User: What does the starting design look like, and how does it sit on its target?

Model: It is a 70-residue minibinder against the transcriptional regulator BetI from a Paracoccaceae bacterium.

Target: MFETMRHLLRILRATHKQYLEFAFHPKDRLLAIFDAHFDPKFFTPQHCSFWVQFWSVAPYSAHLERLHRINQSRVKSHFHAELAPLVPAPFCETMRRILQSYLDGVWLSVAQSDREMDPQHARQEARVLIELVLSKEFGGSI

Starting binder: MLEEFLKKEEKEAKEQLSALKKLLKKVGDPSEKRRLFKKVVQGAKFSTPIRLASFLEKEKKKKKKKKKKN

Predicted complex (target, then binder):
Amino acid sequence: MFETMRHLLRILRATHKQYLEFAFHPKDRLLAIFDAHFDPKFFTPQHCSFWVQFWSVAPYSAHLERLHRINQSRVKSHFHAELAPLVPAPFCETMRRILQSYLDGVWLSVAQSDREMDPQHARQEARVLIELVLSKEFGGSI
Amino acid sequence: MLEEFLKKEEKEAKEQLSALKKLLKKVGDPSEKRRLFKKVVQGAKFSTPIRLASFLEKEKKKKKKKKKKN
């Protein structure tokens, strides 16, 4: 499990970097996080199920717990970096948690063999959620 | 420590749920609103037990270190 997770984390980071190369607006940079996680390499019941299992066992193994912390910190930092200039400081962590929870919820649905979960539909939902998070009522801009 | 952890988790969960409901009031399509709500809530509910397990394992390791010193 450890070596497989190291490899998958490396690919996920590289995939995110590739999507960021074409993300010019803050909204597009937030979307790039979702695009990486919804890429066909990861958006399968097999891969999502493996990640859910990793999340569940990580607290009980020092090596897996370290990989989990590194990945959590990176994803959190990516969301925070794009939200912080656009969302008032008191709301930034709450909005970050909403976006992260949506991402986790989508992968959980795919892991449970949700056969109608289209990556383009998940991306469209993420876009709607990002636009709501960045709306004028929360001090966001688009 | 456990009590403080649980109080923080409850506060953050309430803030997240309240903010989510406010955001979703602007979604006109009831089906889209339900799909977004379900995904966010399921993700949040899944992550909480994992964070709790991590907290408890950290506390077990701290207790083992104290017993070895005594």

The binder's first helix runs past target Arg97 and Ile98 toward Leu132 and Phe138. Its second crosses target Glu125 and Tyr102, then reaches Trp55 and the loop holding Pro59 and Tyr60. All structures and outcomes here are computed, and none is confirmed by experiment.

User: Take the binder replacements alanine 19 to proline, leucine 23 to methionine and arginine 51 to alanine. Ala19 grazes target Thr94, Met95 and Ile98, Leu23 rests on Leu132, Val133 and Phe138, and Arg51 lies near the like-charged Arg97. Would this variant bind better or worse?

Model: Far worse, by prediction, so the start remains the incumbent, the best design so far. Met23 adds target Met95 and Ile98, while Ala51 has no steady partner. Proline may distort the first helix, though its effect is not isolated.

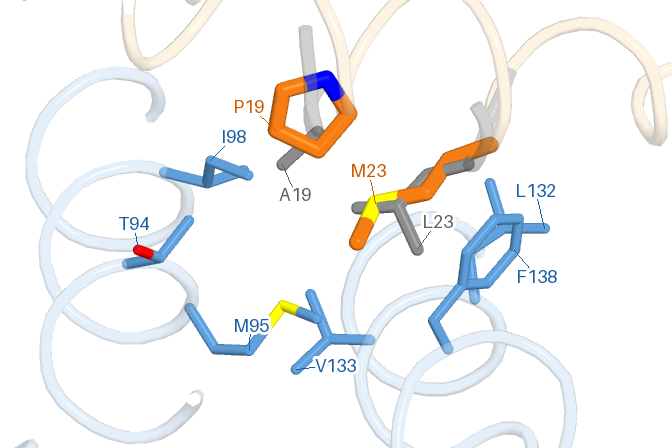
Leucine 23 to methionine and alanine 19 to proline near target Met95, Ile98 and Leu132, with old side chains gray, new ones orange and target residues blue. These views use one predicted model apiece and draw its polar contacts as dashes; a bond that most other predictions lack is treated as absent in the text.

User: At two of those positions, try alanine 19 to valine and arginine 51 to tyrosine, plus arginine 35 to lysine. Arg35 forms a salt bridge with target Glu125. Would these compromise the hold?

Model: Unlikely; the predicted hold stays about the same, and the incumbent stands. Val19 nestles against target Thr94, Met95 and Ile98, and Tyr51 hydrogen-bonds to Gln72, but Lys35 loses the bridge. Gains and losses may cancel.

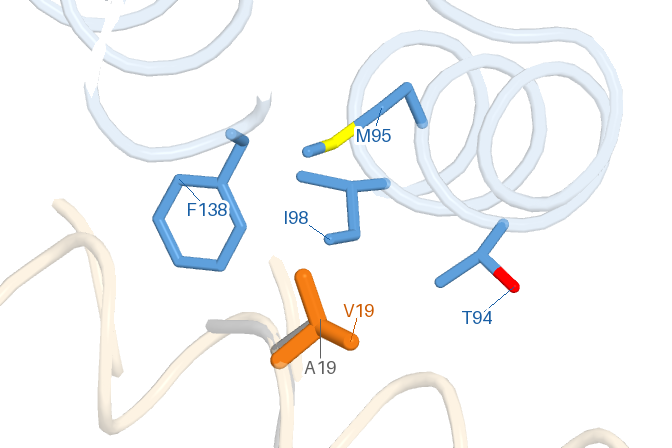
Alanine 19 to valine beside target Thr94, Met95 and Ile98.

User: Leu24 brushes target Leu132, Ala44 brushes Ser101, and Glu57 lies against Tyr60. What would you anticipate from leucine 24 to phenylalanine, alanine 44 to valine and glutamate 57 to aspartate?

Model: A large predicted decline. Val44 still only brushes target Ser101, and Phe24 and Asp57 have no steady partners. Binder Ser47 also loses its hydrogen bond to target Asp104, suggesting a shifted fit.

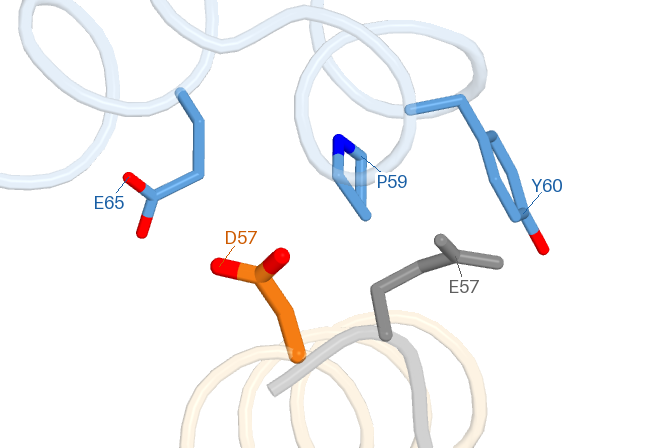
Glutamate 57 to aspartate near target Pro59 and Tyr60.

User: Lys33 has no steady partner, Lys39 contacts target Tyr102, Val106 and Met117, and Ser54 skims Pro59. Tell me whether lysine 33 to alanine, lysine 39 to arginine and serine 54 to isoleucine leave binding better or worse.

Model: Better in the model, and this variant becomes the incumbent. Ala33 stays uninvolved, Arg39 keeps target Tyr102 and Met117, and Ile54 presses against Pro59. Covering that proline ring with a nonpolar group plausibly helps, but the credit cannot be divided.

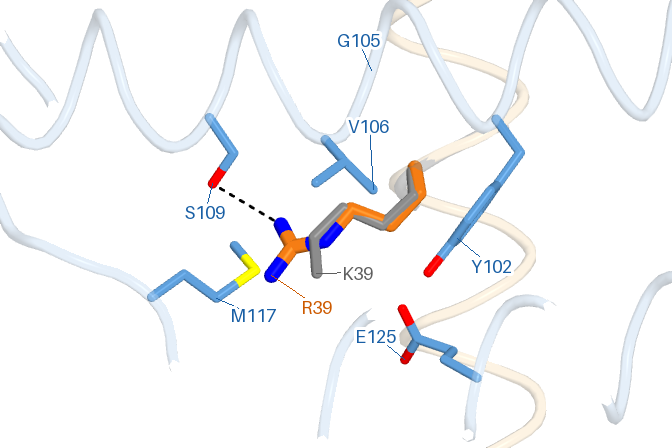
Lysine 39 to arginine near target Tyr102, Met117 and Glu125.

User: Leu36 sits on target Tyr102, Glu125 and Leu129, while Gly43 lies close to Ser101, Asp104 and Gly105. Predict how leucine 36 to arginine and glycine 43 to leucine affect complex formation.

Model: It is predicted to be strongly disfavoured. No reliable binding arrangement emerges, so new contacts cannot be read. A charge on a largely nonpolar patch, or bulk where glycine allows a close approach, could be responsible.

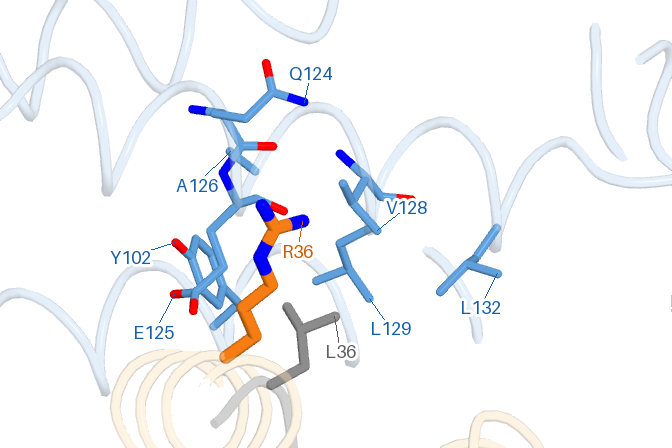
Leucine 36 to arginine, overlaid on the earlier design's pose, near target Tyr102, Glu125 and Leu129.

User: Ser47 hydrogen-bonds to target Asp104, and Lys58 just reaches Glu65. Is binding worse or better with serine 47 to methionine and lysine 58 to arginine?

Model: Predicted binding is better, and both replacements join the incumbent. Met47 trades the hydrogen bond for packing against target Trp55 and Asp104. Arg58 forms a salt bridge with Glu65 and lies against Arg69 despite their like charges. Covering the aromatic ring and pairing with the acid may both contribute.

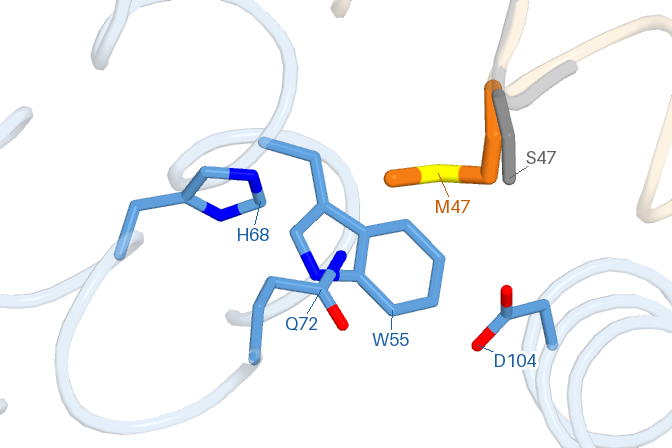
Serine 47 to methionine beside target Trp55 and Asp104.

User: Leu23 now contacts target Met95, Leu132, Val133 and Phe138, and Lys26 grazes Leu132, Ser135 and Glu137. Would leucine 23 to aspartate with lysine 26 to arginine bind better or worse than the incumbent?

Model: Worse, according to the prediction. Asp23 gains a salt bridge with target Lys136 but keeps only Leu132 from its nonpolar cluster. Arg26 hydrogen-bonds to Ser135 and the Leu132 backbone. These polar gains apparently cannot repay the lost packing.

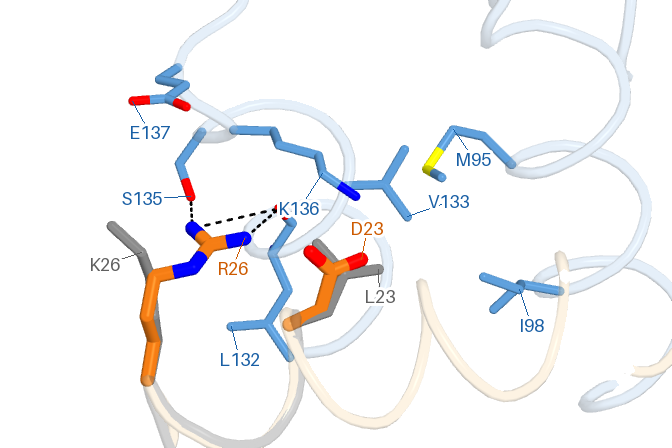
Leucine 23 to aspartate and lysine 26 to arginine near target Leu132, Ser135 and Lys136.

User: Gln16 hydrogen-bonds to target Ser101 and the Arg97 backbone, and Leu20 touches Ile98. Arg39, beside Tyr102 and Met117, now forms a salt bridge with Glu125. Would glutamine 16 to valine, leucine 20 to tryptophan and arginine 39 to tyrosine compromise the hold?

Model: Yes, severely, in the model. Trp20 adds target Leu129, and Tyr39 spreads over Tyr102, Gly105, Val106 and Ser109. However, the salt bridge goes and Val16 makes neither hydrogen bond, which probably outweighs the new packing.

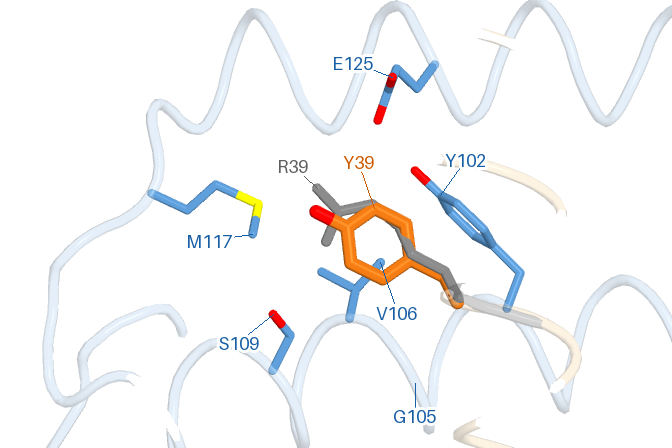
Arginine 39 to tyrosine near target Tyr102, Val106 and Glu125.

User: Leu36 contacts target Tyr102 and Glu125, Gln42 brushes Leu108, and Ile54 meets Pro59 and Glu65. What would you expect from leucine 36 to alanine, glutamine 42 to histidine and isoleucine 54 to tryptophan?

Model: A steep decline in predicted binding. Ala36 keeps its partners, His42 hydrogen-bonds to target Gln112, and Trp54 adds His68 and Arg69. Yet binder Gln16 loses target Arg97, and binder Leu23 loses target Met95. The changes in size may displace the first helix.

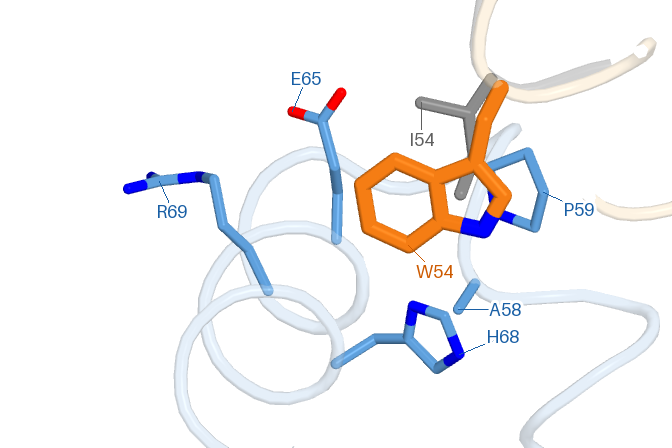
Isoleucine 54 to tryptophan among target Pro59, Glu65, His68 and Arg69.

User: With Leu24 grazing target Leu132 and Glu57 against Tyr60, do leucine 24 to alanine and glutamate 57 to leucine leave binding better or worse?

Model: Much worse, as computed. Leu57 covers target Pro59 and Tyr60, Ala24 has no steady partner, and the first helix sheds contacts with Arg97 and Met95. Both variants replacing Leu24 fare badly, so it may support the binder's own fold, although both also change position 57.

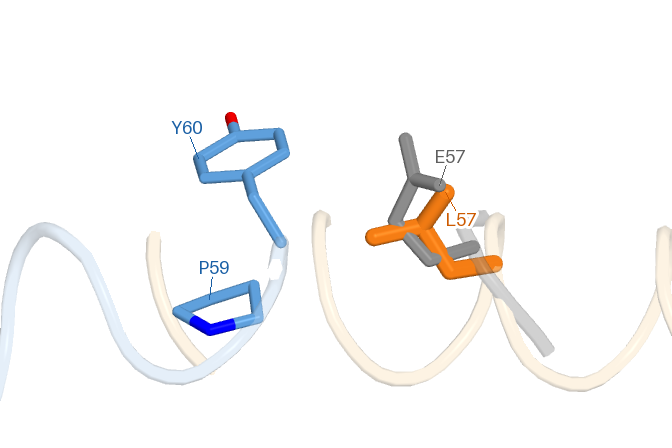
Glutamate 57 to leucine beside target Pro59 and Tyr60.

User: Gln16 bonds to target Arg97 and Ser101, Arg35 contacts His121 and pairs with Glu125, and Val40 rests on Ile98 and Tyr102. Predict complex formation with glutamine 16 to tyrosine, arginine 35 to histidine and valine 40 to tyrosine.

Model: It is predicted to be heavily disfavoured. Tyr16 lies on target Thr94 and Arg97 without the hydrogen bonds, His35 loses the salt bridge, and Tyr40 swaps Tyr102 for Ser101. The rings seem poor substitutes, though no single one can be blamed.

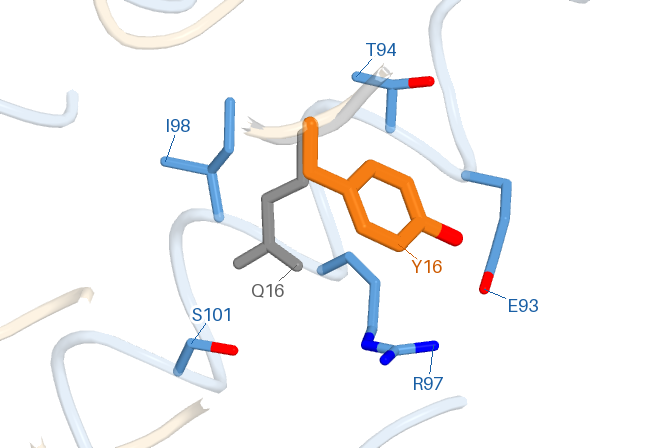
Glutamine 16 to tyrosine near target Thr94, Arg97 and Ser101.

User: Lys26 only skims target Leu132, Ser135 and Glu137, while Phe46 sits against Val52, Trp55 and Leu108. Is binding worse or better with lysine 26 to serine and phenylalanine 46 to arginine?

Model: Neither; predicted binding is about unchanged, so neither is kept. Ser26 remains peripheral. Arg46 loses target Val52, retains Trp55 and Leu108, and hydrogen-bonds to Ser56. Its long carbon chain may partly stand in for the ring.

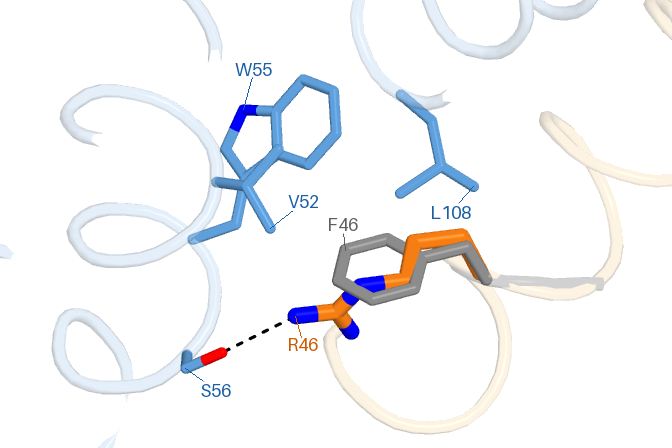
Phenylalanine 46 to arginine near target Trp55, Ser56 and Leu108.

User: Glu12 pairs with target Arg97, Arg39 pairs with Glu125, and Phe46 occupies the Trp55 patch. Would glutamate 12 to methionine, arginine 39 to methionine and phenylalanine 46 to tryptophan bind better or worse?

Model: The prediction is worse. Met12 still touches target Arg97, Met39 contacts Tyr102, Val106 and Ser109, and Trp46 adds Asp104. Both salt bridges disappear, which is the likeliest cost.

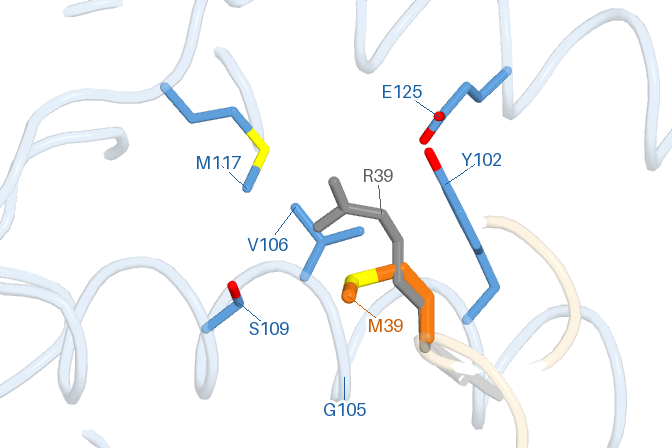
Arginine 39 to methionine near target Tyr102, Val106 and Ser109.

User: Glu32 leans on target Val128, while Arg35 and Arg58 pair with Glu125 and Glu65 respectively. Would glutamate 32 to proline, arginine 35 to glutamine and arginine 58 to tyrosine compromise the hold?

Model: Yes, the modelled hold weakens greatly. Pro32 and Tyr58 have no steady partners, and Gln35 scarcely reaches target Glu125. Losing both charge pairs probably hurts, and proline may also disturb the helix.

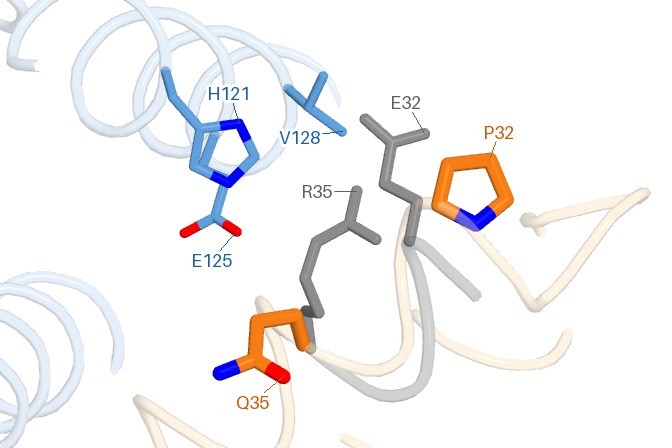
Arginine 35 to glutamine and glutamate 32 to proline near target His121, Glu125 and Val128.

User: Lys26 is at the fringe by target Leu132, and Glu57 touches Tyr60. What would you anticipate from lysine 26 to leucine and glutamate 57 to arginine?

Model: Essentially no predicted change, so the incumbent stays. Leu26 settles on target Leu132, and Arg57 moves to Ser61 and Ala62. This suggests that the Tyr60 contact is replaceable, and adds to the suspicion that Leu24 mattered earlier.

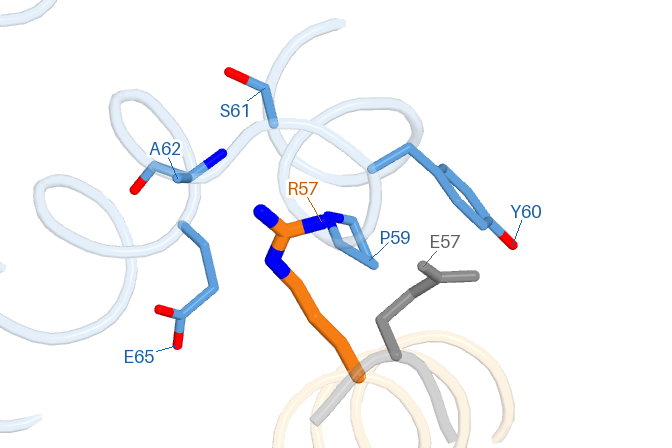
Glutamate 57 to arginine near target Tyr60, Ser61 and Ala62.

User: From that same Lys26, and Ile54 on target Pro59 and Glu65, do lysine 26 to methionine and isoleucine 54 to histidine leave binding better or worse?

Model: Neither; modelled binding looks about equal, and the incumbent is retained. Met26 rests on target Leu132. His54 keeps Pro59 and Glu65 and adds Ala58 and His68, so a modest ring apparently serves about as well as isoleucine.

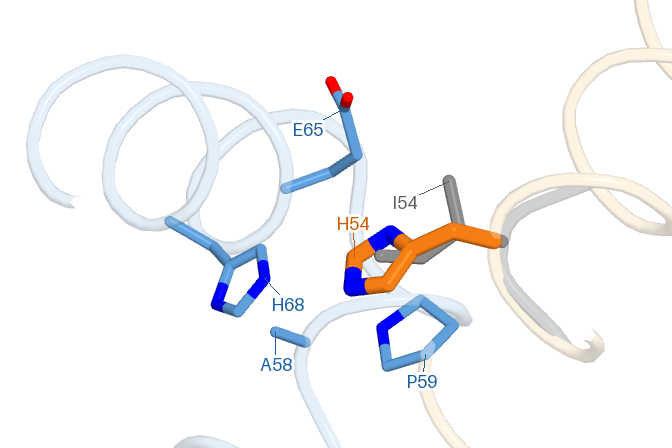
Isoleucine 54 to histidine among target Ala58, Pro59, Glu65 and His68.

User: Leu23 sits in the cluster of target Met95, Leu132, Val133 and Phe138, and Arg35 pairs with Glu125. How would leucine 23 to glutamate and arginine 35 to tyrosine affect complex formation?

Model: It is predicted to be strongly disfavoured. Glu23 keeps only target Leu132 and Phe138, and Tyr35 loses the salt bridge. An acid in a greasy patch and the loss of a complementary charge probably both count against it.

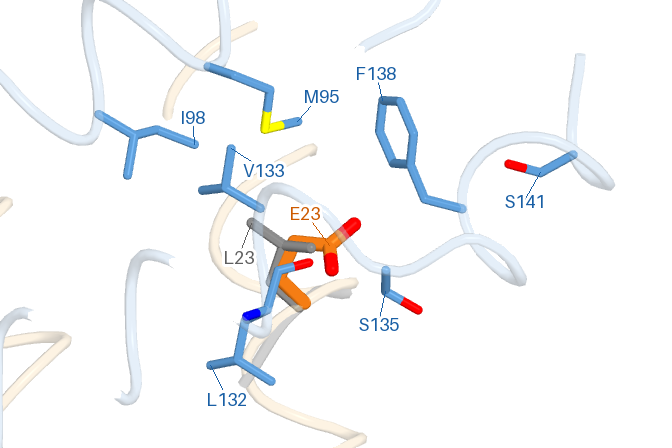
Leucine 23 to glutamate near target Met95, Leu132, Val133 and Phe138.

User: Which design comes out best overall?

Model: The incumbent carrying lysine 33 to alanine, lysine 39 to arginine, serine 47 to methionine, serine 54 to isoleucine and lysine 58 to arginine. It is predicted to bind better than the start, with a confidently modelled interface.

Final binder: MLEEFLKKEEKEAKEQLSALKKLLKKVGDPSEARRLFKRVVQGAKFMTPIRLAIFLEREKKKKKKKKKKN

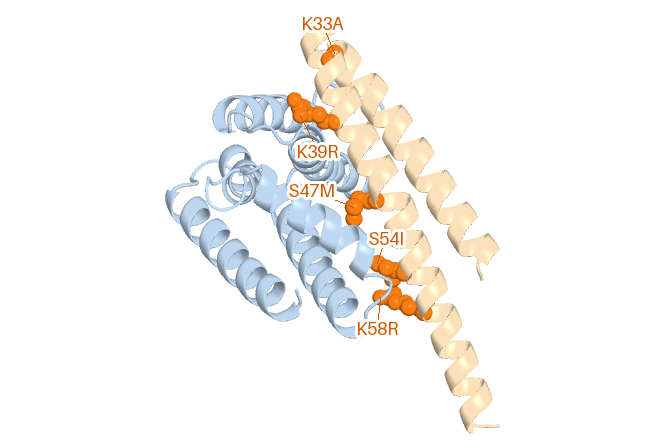
The whole final complex, with the target pale blue, the binder pale orange and side chains that differ from the start as orange spheres.

User: What does this target want from a binder?

Model: The predictions favor nonpolar packing flanked by matched charges, though every variant combines replacements, so individual roles are inferred. On the first helix, they favor Leu23 in the cluster around target Leu132, Gln16 hydrogen-bonding to target Arg97 and Ser101, and Glu12 paired with that arginine. Leu24 seems worth keeping despite its slight contact.

On the second helix, they favor Leu36 and Val40 against target Tyr102, Met47 on target Trp55, and a medium-sized residue at binder position 54 over target Pro59. Positive residues at binder positions 35 and 39 suit target Glu125, as Arg58 suits target Glu65. Binder position 26 tolerates variety, and positions 46 and 57 appear to accept arginine.

The predictions argue against prolines in the helices, acids at binder position 23, bulk at Gly43, and trading hydrogen bonds or charge pairs for extra nonpolar contact at binder positions 16, 35 and 39.